# Substitutions in a minibinder against bacterial ribosomal protein bS16

The target is the bacterial small ribosomal subunit protein bS16.

Target sequence: MAVVIRLRREGKKGRPQYRIVVADKRCPTNGKYIEEVGFYDPMVEAPQGYRLKLQRVSYWLKQGAKPTETVDQIIKKVSKLETKDN

Starting binder sequence: DDLEEMKRLIKEIFYALYDKIAEAQDRIDNDPNLSDEEYDRLDKKADRLFTLLFKDSDYGFKQARMVATGEIKAEPVVAKLKELKKEVEEVQ

Predicted complex (target, then binder):
Amino acid sequence: MAVVIRLRREGKKGRPQYRIVVADKRCPTNGKYIEEVGFYDPMVEAPQGYRLKLQRVSYWLKQGAKPTETVDQIIKKVSKLETKDN
Amino acid sequence: DDLEEMKRLIKEIFYALYDKIAEAQDRIDNDPNLSDEEYDRLDKKADRLFTLLFKDSDYGFKQARMVATGEIKAEPVVAKLKELKKEVEEVQ
């Protein structure tokens, strides 16, 4: 079983939004997932367009979950934003 | 003007990427006969498209703000966005 952290398509036609989820790699992207750990809206400026439960992401990374390249970039971006005052 | 064209191009690129990502994911989700190799290929395609989407989102917001403050001109940003749109169209 390969556990990944990936983007799951959400929202309505014409308004792209994504959940960031922990799931089995072979499960459908629109199917079941283990845990939702974040949100990404590419049409909304940071920081409001990105949200990540960093403690939950850390836990899953320690358990061997593999983030996609895009999720890895989002983790890095959010970690940088979390160290600054909003 | 160039500022309005810049905003239009950012939206066009977002929706083109969204549609291409959805197509790849729908194939992954709905084809029960995918080999492991084809699954990996589509998954990598989707991830590459996501990377472009993430870059375009950050690039567009940052550049729009810099154009609004007068730090940069809109024309070079529009030119770069046209190149990005072509790159998105050529992803396969």

All structures and outcomes here are model predictions, untested by experiment.

## Trial 1: D47->V + F50->S

As a result of D47->V + F50->S, predicted affinity is lost relative to the start. In the binder's second helix, D47 hydrogen-bonds to target T70, and F50 rests against target L7, Y18 and T70. Valine cannot make that side-chain bond and serine lacks the ring, but the variant cannot be placed reliably, so the cause is uncertain.

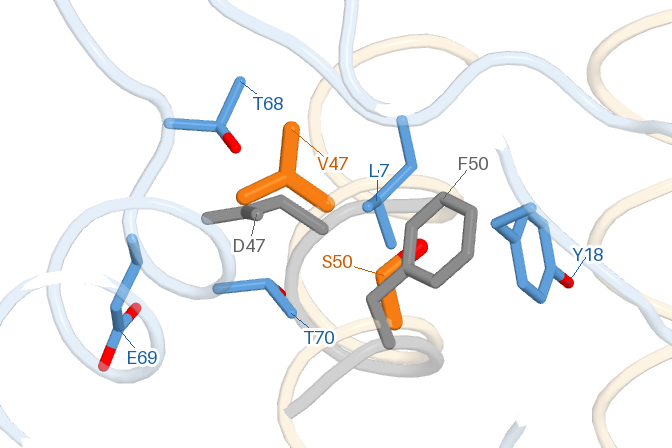
D47->V + F50->S near target L7, Y18, E69 and T70, with old side chains gray, new ones orange and target residues blue. Each close-up shows one of several predicted models, with close polar atoms joined by dashes; only those that persist from model to model count as bonds in the text.

## Trial 2: F54->L

The computed effect of F54->L on binding is favorable, and it is carried forward. Leucine keeps the phenylalanine's contacts with target Y40, Y50, Q73 and I74, while trading K77 for T70. A smaller, branched side chain probably fits this largely hydrophobic patch more comfortably.

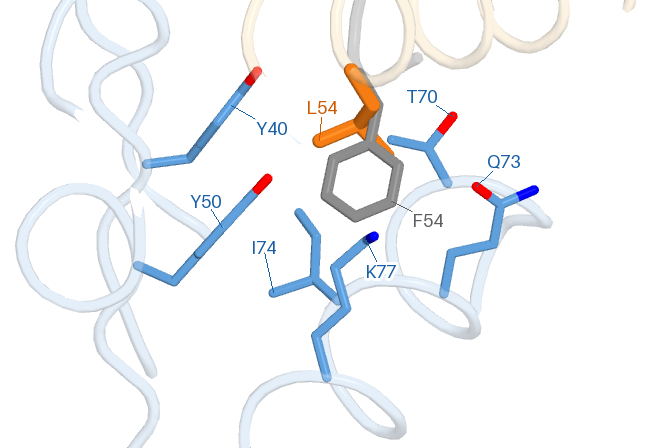
F54->L among target Y40, Y50, T70, Q73, I74 and K77.

## Trial 3: D36->E + K55->R

D36->E + K55->R appears beneficial to predicted binding, and both join the running best. Each conserves charge, and neither position holds a steady target contact before or after. Binder F14 loses its contact with target P42, so the contacts do not explain the gain.

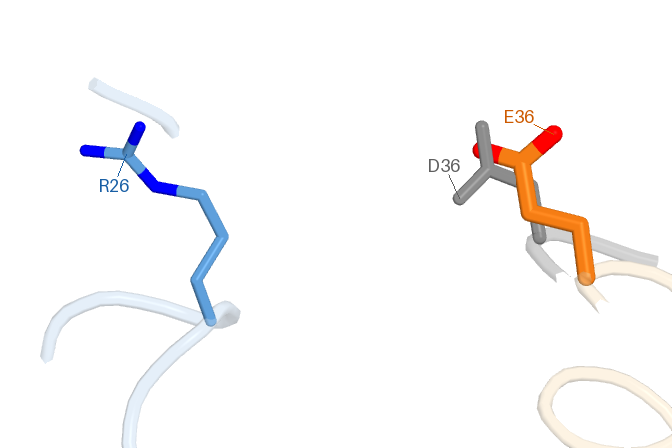
D36->E shown with target R26.

## Trial 4: Y39->Q + S57->F

With the running best as the baseline, Y39->Q + S57->F lowers predicted affinity. Hydrogen bonds disappear between binder Y39 and the target K25 backbone, and between binder S57 and target Y40. The new phenylalanine lies against target P42 and M43, apparently without compensating.

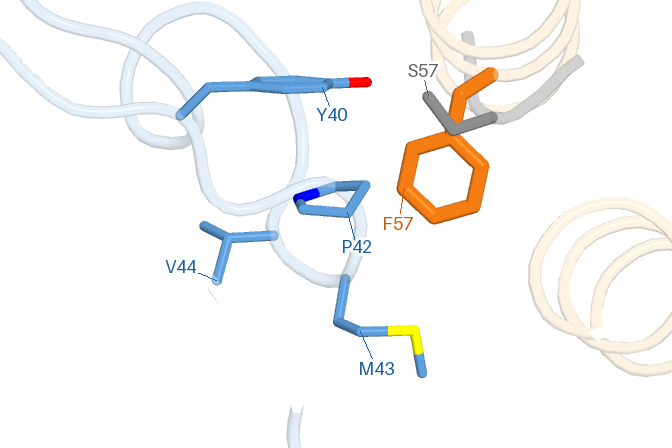
S57->F beside target Y40, P42, M43 and V44.

## Trial 5: Y15->D + Y18->F

For the binder carrying Y15->D + Y18->F, modelled association is favored over the running best, and both are kept. In the first helix, position 15 gives up target G14 and M43. The ring at 18 stays on target P16 but shifts from R9 and Y18 toward P42 and M43. That nonpolar surface may suit phenylalanine, though neither substitution is isolated here.

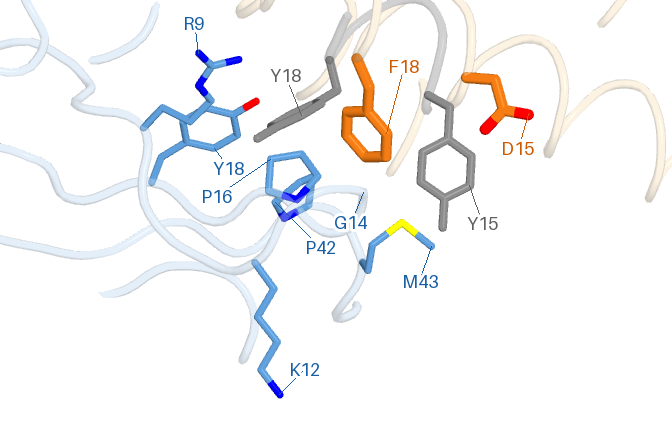
Y15->D + Y18->F with target R9, G14, P16, Y18, P42 and M43.

## Trial 6: F18->Y

The reversion F18->Y is predicted to leave binding about as it is, so the running best keeps phenylalanine. Tyrosine leaves target P42 and M43, hydrogen-bonds to the backbone of E10 and G11, and touches K12, K13, P16 and Y18. The two arrangements seem about equivalent, which points to Y15->D as the likelier source of the previous gain.

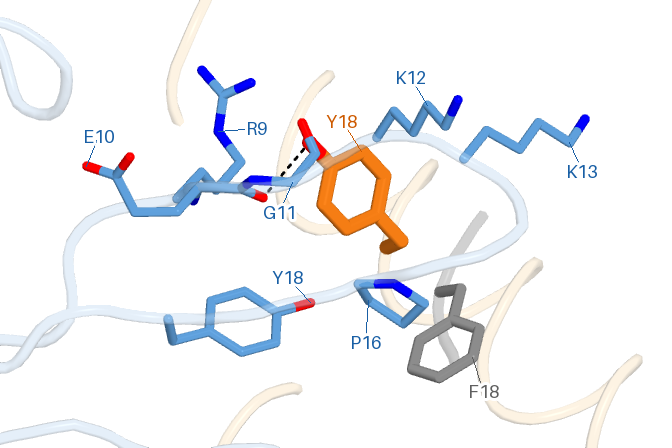
F18->Y near target E10, G11, K12, K13, P16 and Y18.

## Trial 7: L54->I + F61->H

With L54->I + F61->H, the binder loses computed affinity. Isoleucine exchanges target Y50 for K77, and the backbone of binder T51 loses its hydrogen bond to target T70. Histidine still covers target M43, V44 and E45 and adds a bond to the P42 backbone. Either the altered branching at 54 or the more polar ring at 61 could be responsible.

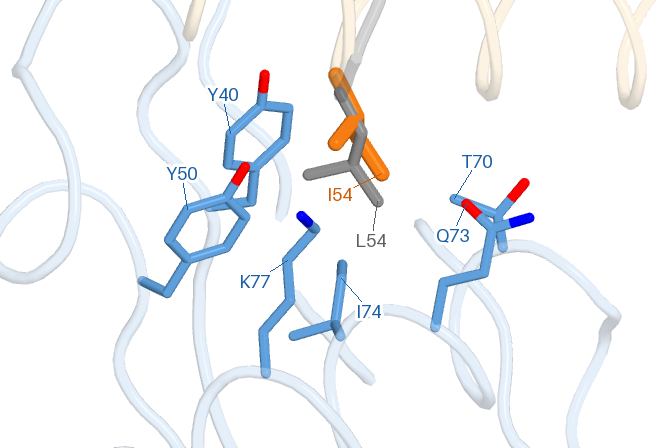
L54->I among target Y40, Y50, T70, I74 and K77.

## Trial 8: D26->W + F50->V + L54->Y

The predicted effect of D26->W + F50->V + L54->Y is strongly detrimental. Together they remove the acid paired with target R9, shrink the side chain covering target L7 and Y18, and put a bulky polar ring where leucine fits. Any could matter, and there is no dependable model of the complex to consult.

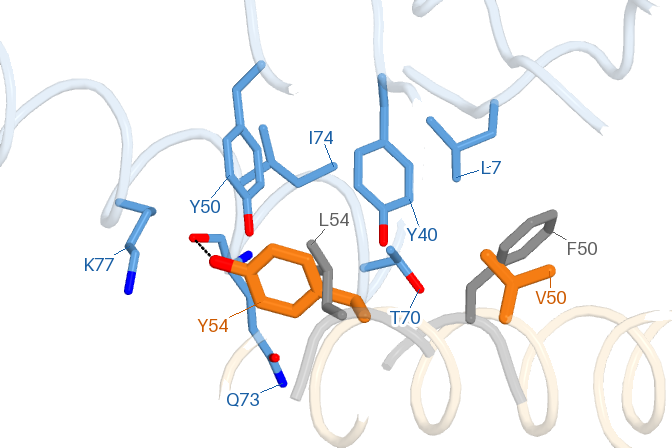
F50->V + L54->Y with target L7, Y40, Y50, T70 and I74.

## Trial 9: F14->R + F18->Y + E36->D

F14->R + F18->Y + E36->D appears beneficial to modelled binding, and this becomes the running best. Arginine lies across target P16, P42 and M43, where phenylalanine reached only M43. Binder Y18 regains its bonds to the target backbone, binder D19 forms a salt bridge with target K13, and position 36 still has no steady partner. Since F18->Y alone is neutral, arginine is a plausible contributor, but the gain belongs to the combination.

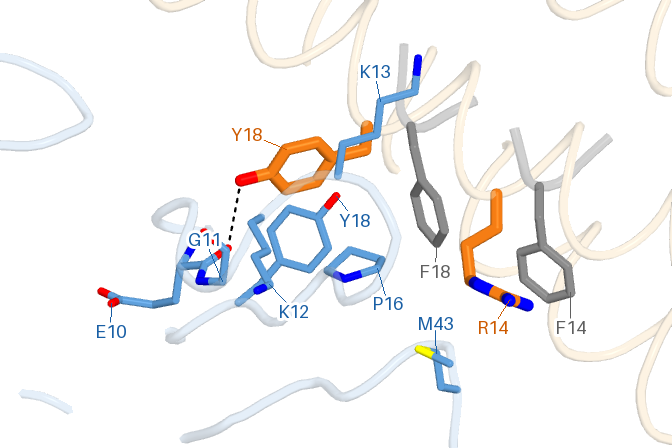
F14->R + F18->Y beside target E10 through K13, P16, Y18 and M43.

## Trial 10: K11->F + D19->L + F50->S

Against the running best, K11->F + D19->L + F50->S lowers expected affinity. Leucine still touches target K13 but cannot pair with its charge, and serine retains target T70 while losing L7 and Y18. Position 11 hardly engages the target in either form, so the other substitutions are the likelier causes.

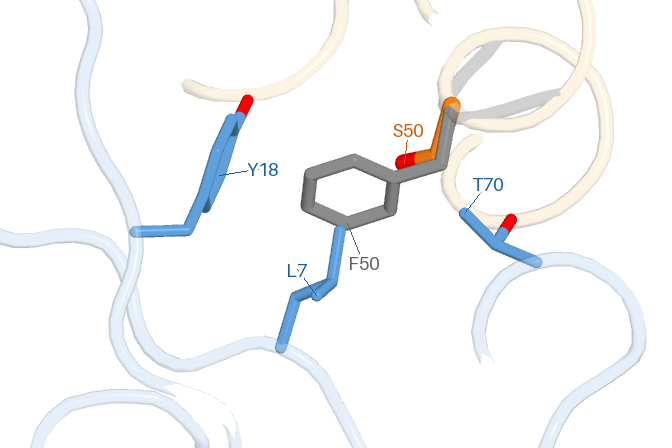
F50->S facing target L7, Y18 and T70.

## Trial 11: Y39->D

For the binder carrying Y39->D, predicted association is on par with the running best, which stays unchanged. The tyrosine now only grazes target K25, and aspartate finds no steady partner, so there seems little to lose here.

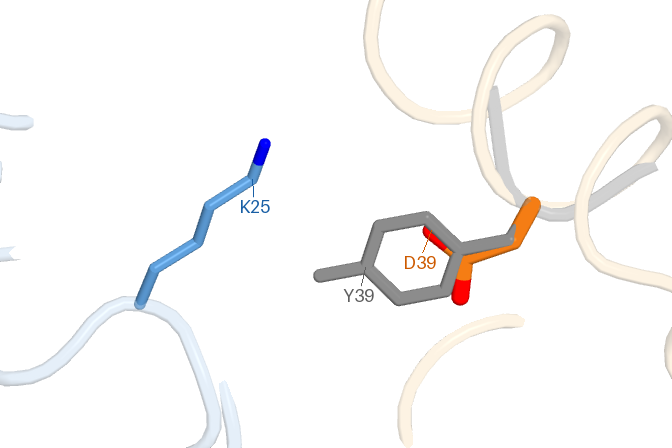
Y39->D near target K25.

## Trial 12: I21->D + D29->N

In the first helix, I21->D + D29->N greatly weakens predicted binding. Binder I21 normally leans on target R9, while binder D29 hydrogen-bonds to the target loop at T29 and N30. Losing nonpolar bulk at 21 or a charged acceptor at 29 could be costly, but the variant's placement is too uncertain to tell.

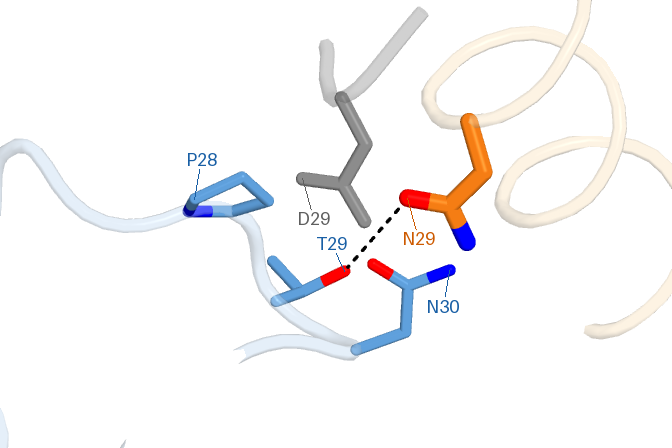
D29->N beside target P28, T29 and N30.

## Trial 13: L53->W

As a result of L53->W, modelled affinity falls. Tryptophan keeps target Y18 and P42 but trades Y40 for P16, while binder R14 loses its hold on target P16 and P42. The large indole probably competes with the arginine for that surface.

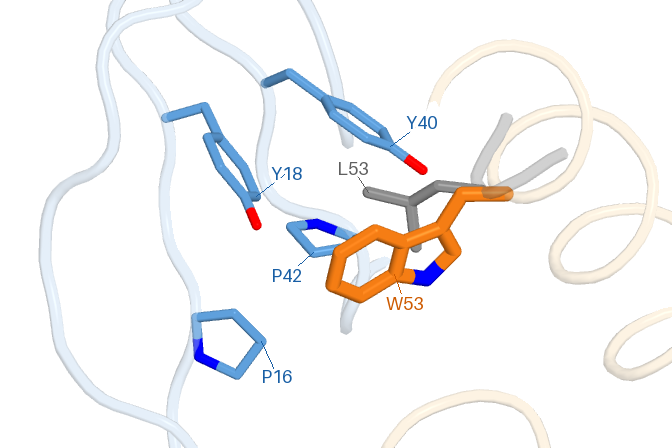
L53->W among target P16, Y18, Y40 and P42.

## Trial 14: F50->Q + S57->I

The computed effect of F50->Q + S57->I is detrimental. Glutamine reaches target L7 and T70 but not Y18, and position 57 only brushes target Y40 and P42 either way. The missing aromatic contact is a reasonable suspect, although binder D15 and Y18 also lose touch with target K13.

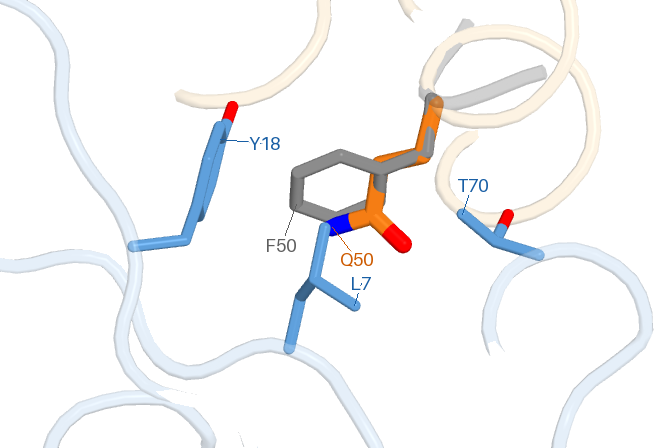
F50->Q facing target L7, Y18 and T70.

## Trial 15: A22->D + D58->M

A22->D + D58->M appears severely detrimental to predicted binding. Aspartate turns alanine's packing against target R9 into a salt bridge, but methionine forfeits the hydrogen bond to target Y50 and the salt bridge to K77. Binder R14 also comes away from target P16, P42 and M43. The new charge pair apparently cannot offset these losses.

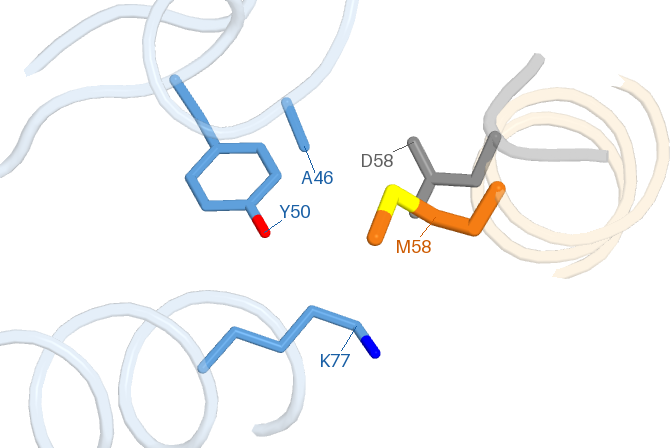
D58->M with target A46, Y50 and K77.

## Trial 16: A22->E + F50->T

Relative to the running best, A22->E + F50->T sharply lowers computed affinity. Glutamate pairs with target R9, and threonine hydrogen-bonds to target T70 but loses the ring's contact with target Y18. An acid may fit poorly in alanine's place despite the salt bridge, though neither acid at 22 is tested alone.

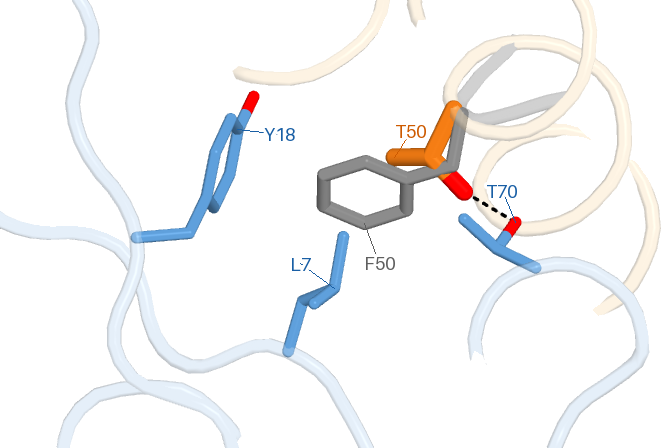
F50->T facing target L7, Y18 and T70.

## Trial 17: R65->K

With R65->K, modelled association is on par with the running best, so arginine stays. Both side chains form a salt bridge with target E45, suggesting that either positive group serves.

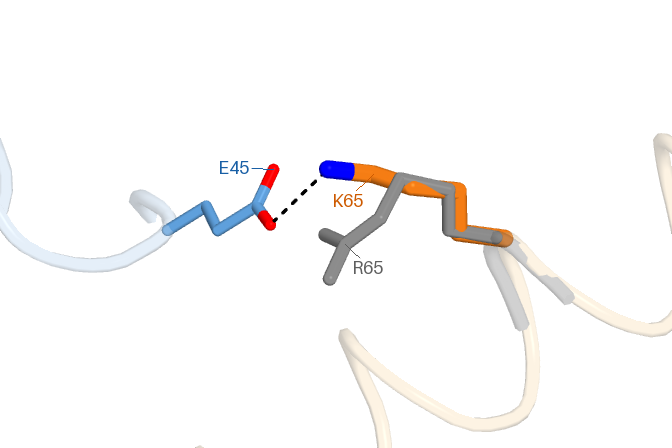
R65->K opposite target E45.

## The best design and what the target wants

The overall best comes from trial 9 and is predicted to bind far better than the start. It carries F14->R + Y15->D + F54->L + K55->R, with positions 18 and 36 back at their starting residues.

Final binder sequence: DDLEEMKRLIKEIRDALYDKIAEAQDRIDNDPNLSDEEYDRLDKKADRLFTLLLRDSDYGFKQARMVATGEIKAEPVVAKLKELKKEVEEVQ

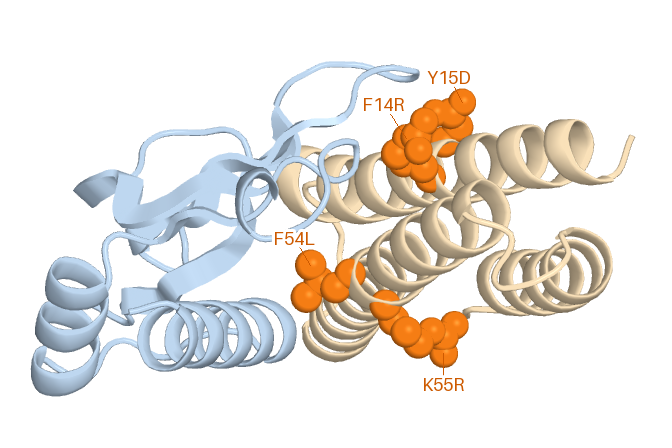
The final complex, with the target pale blue, the binder pale orange and side chains that differ from the start as orange spheres.

On the binder's second helix, the predictions favor a hydrophobic core of well-matched size: phenylalanine at 50 against target L7 and Y18, leucine at 53 against target Y18, Y40 and P42, and leucine at 54 among target Y40, Y50 and I74. Around it, the best design keeps D47 bonded to target T70, D58 engaging target Y50 and K77, F61 over target P42 through E45, and a positive charge at 65.

On the first helix, they favor arginine at 14, aspartate at 15 and either tyrosine or phenylalanine at 18. Binder acids at 19, 26 and 29 meet target K13, R9 and the T29 loop respectively, while nonpolar I21 and A22 rest against target R9.

The predictions argue against tryptophan at 53 and aromatic bulk at 54. With less certainty, because the substitutions come in combinations, they also disfavor small or polar residues at 50, acids at 21 or 22, and removal of the interface aspartates at 19, 26, 29, 47 and 58.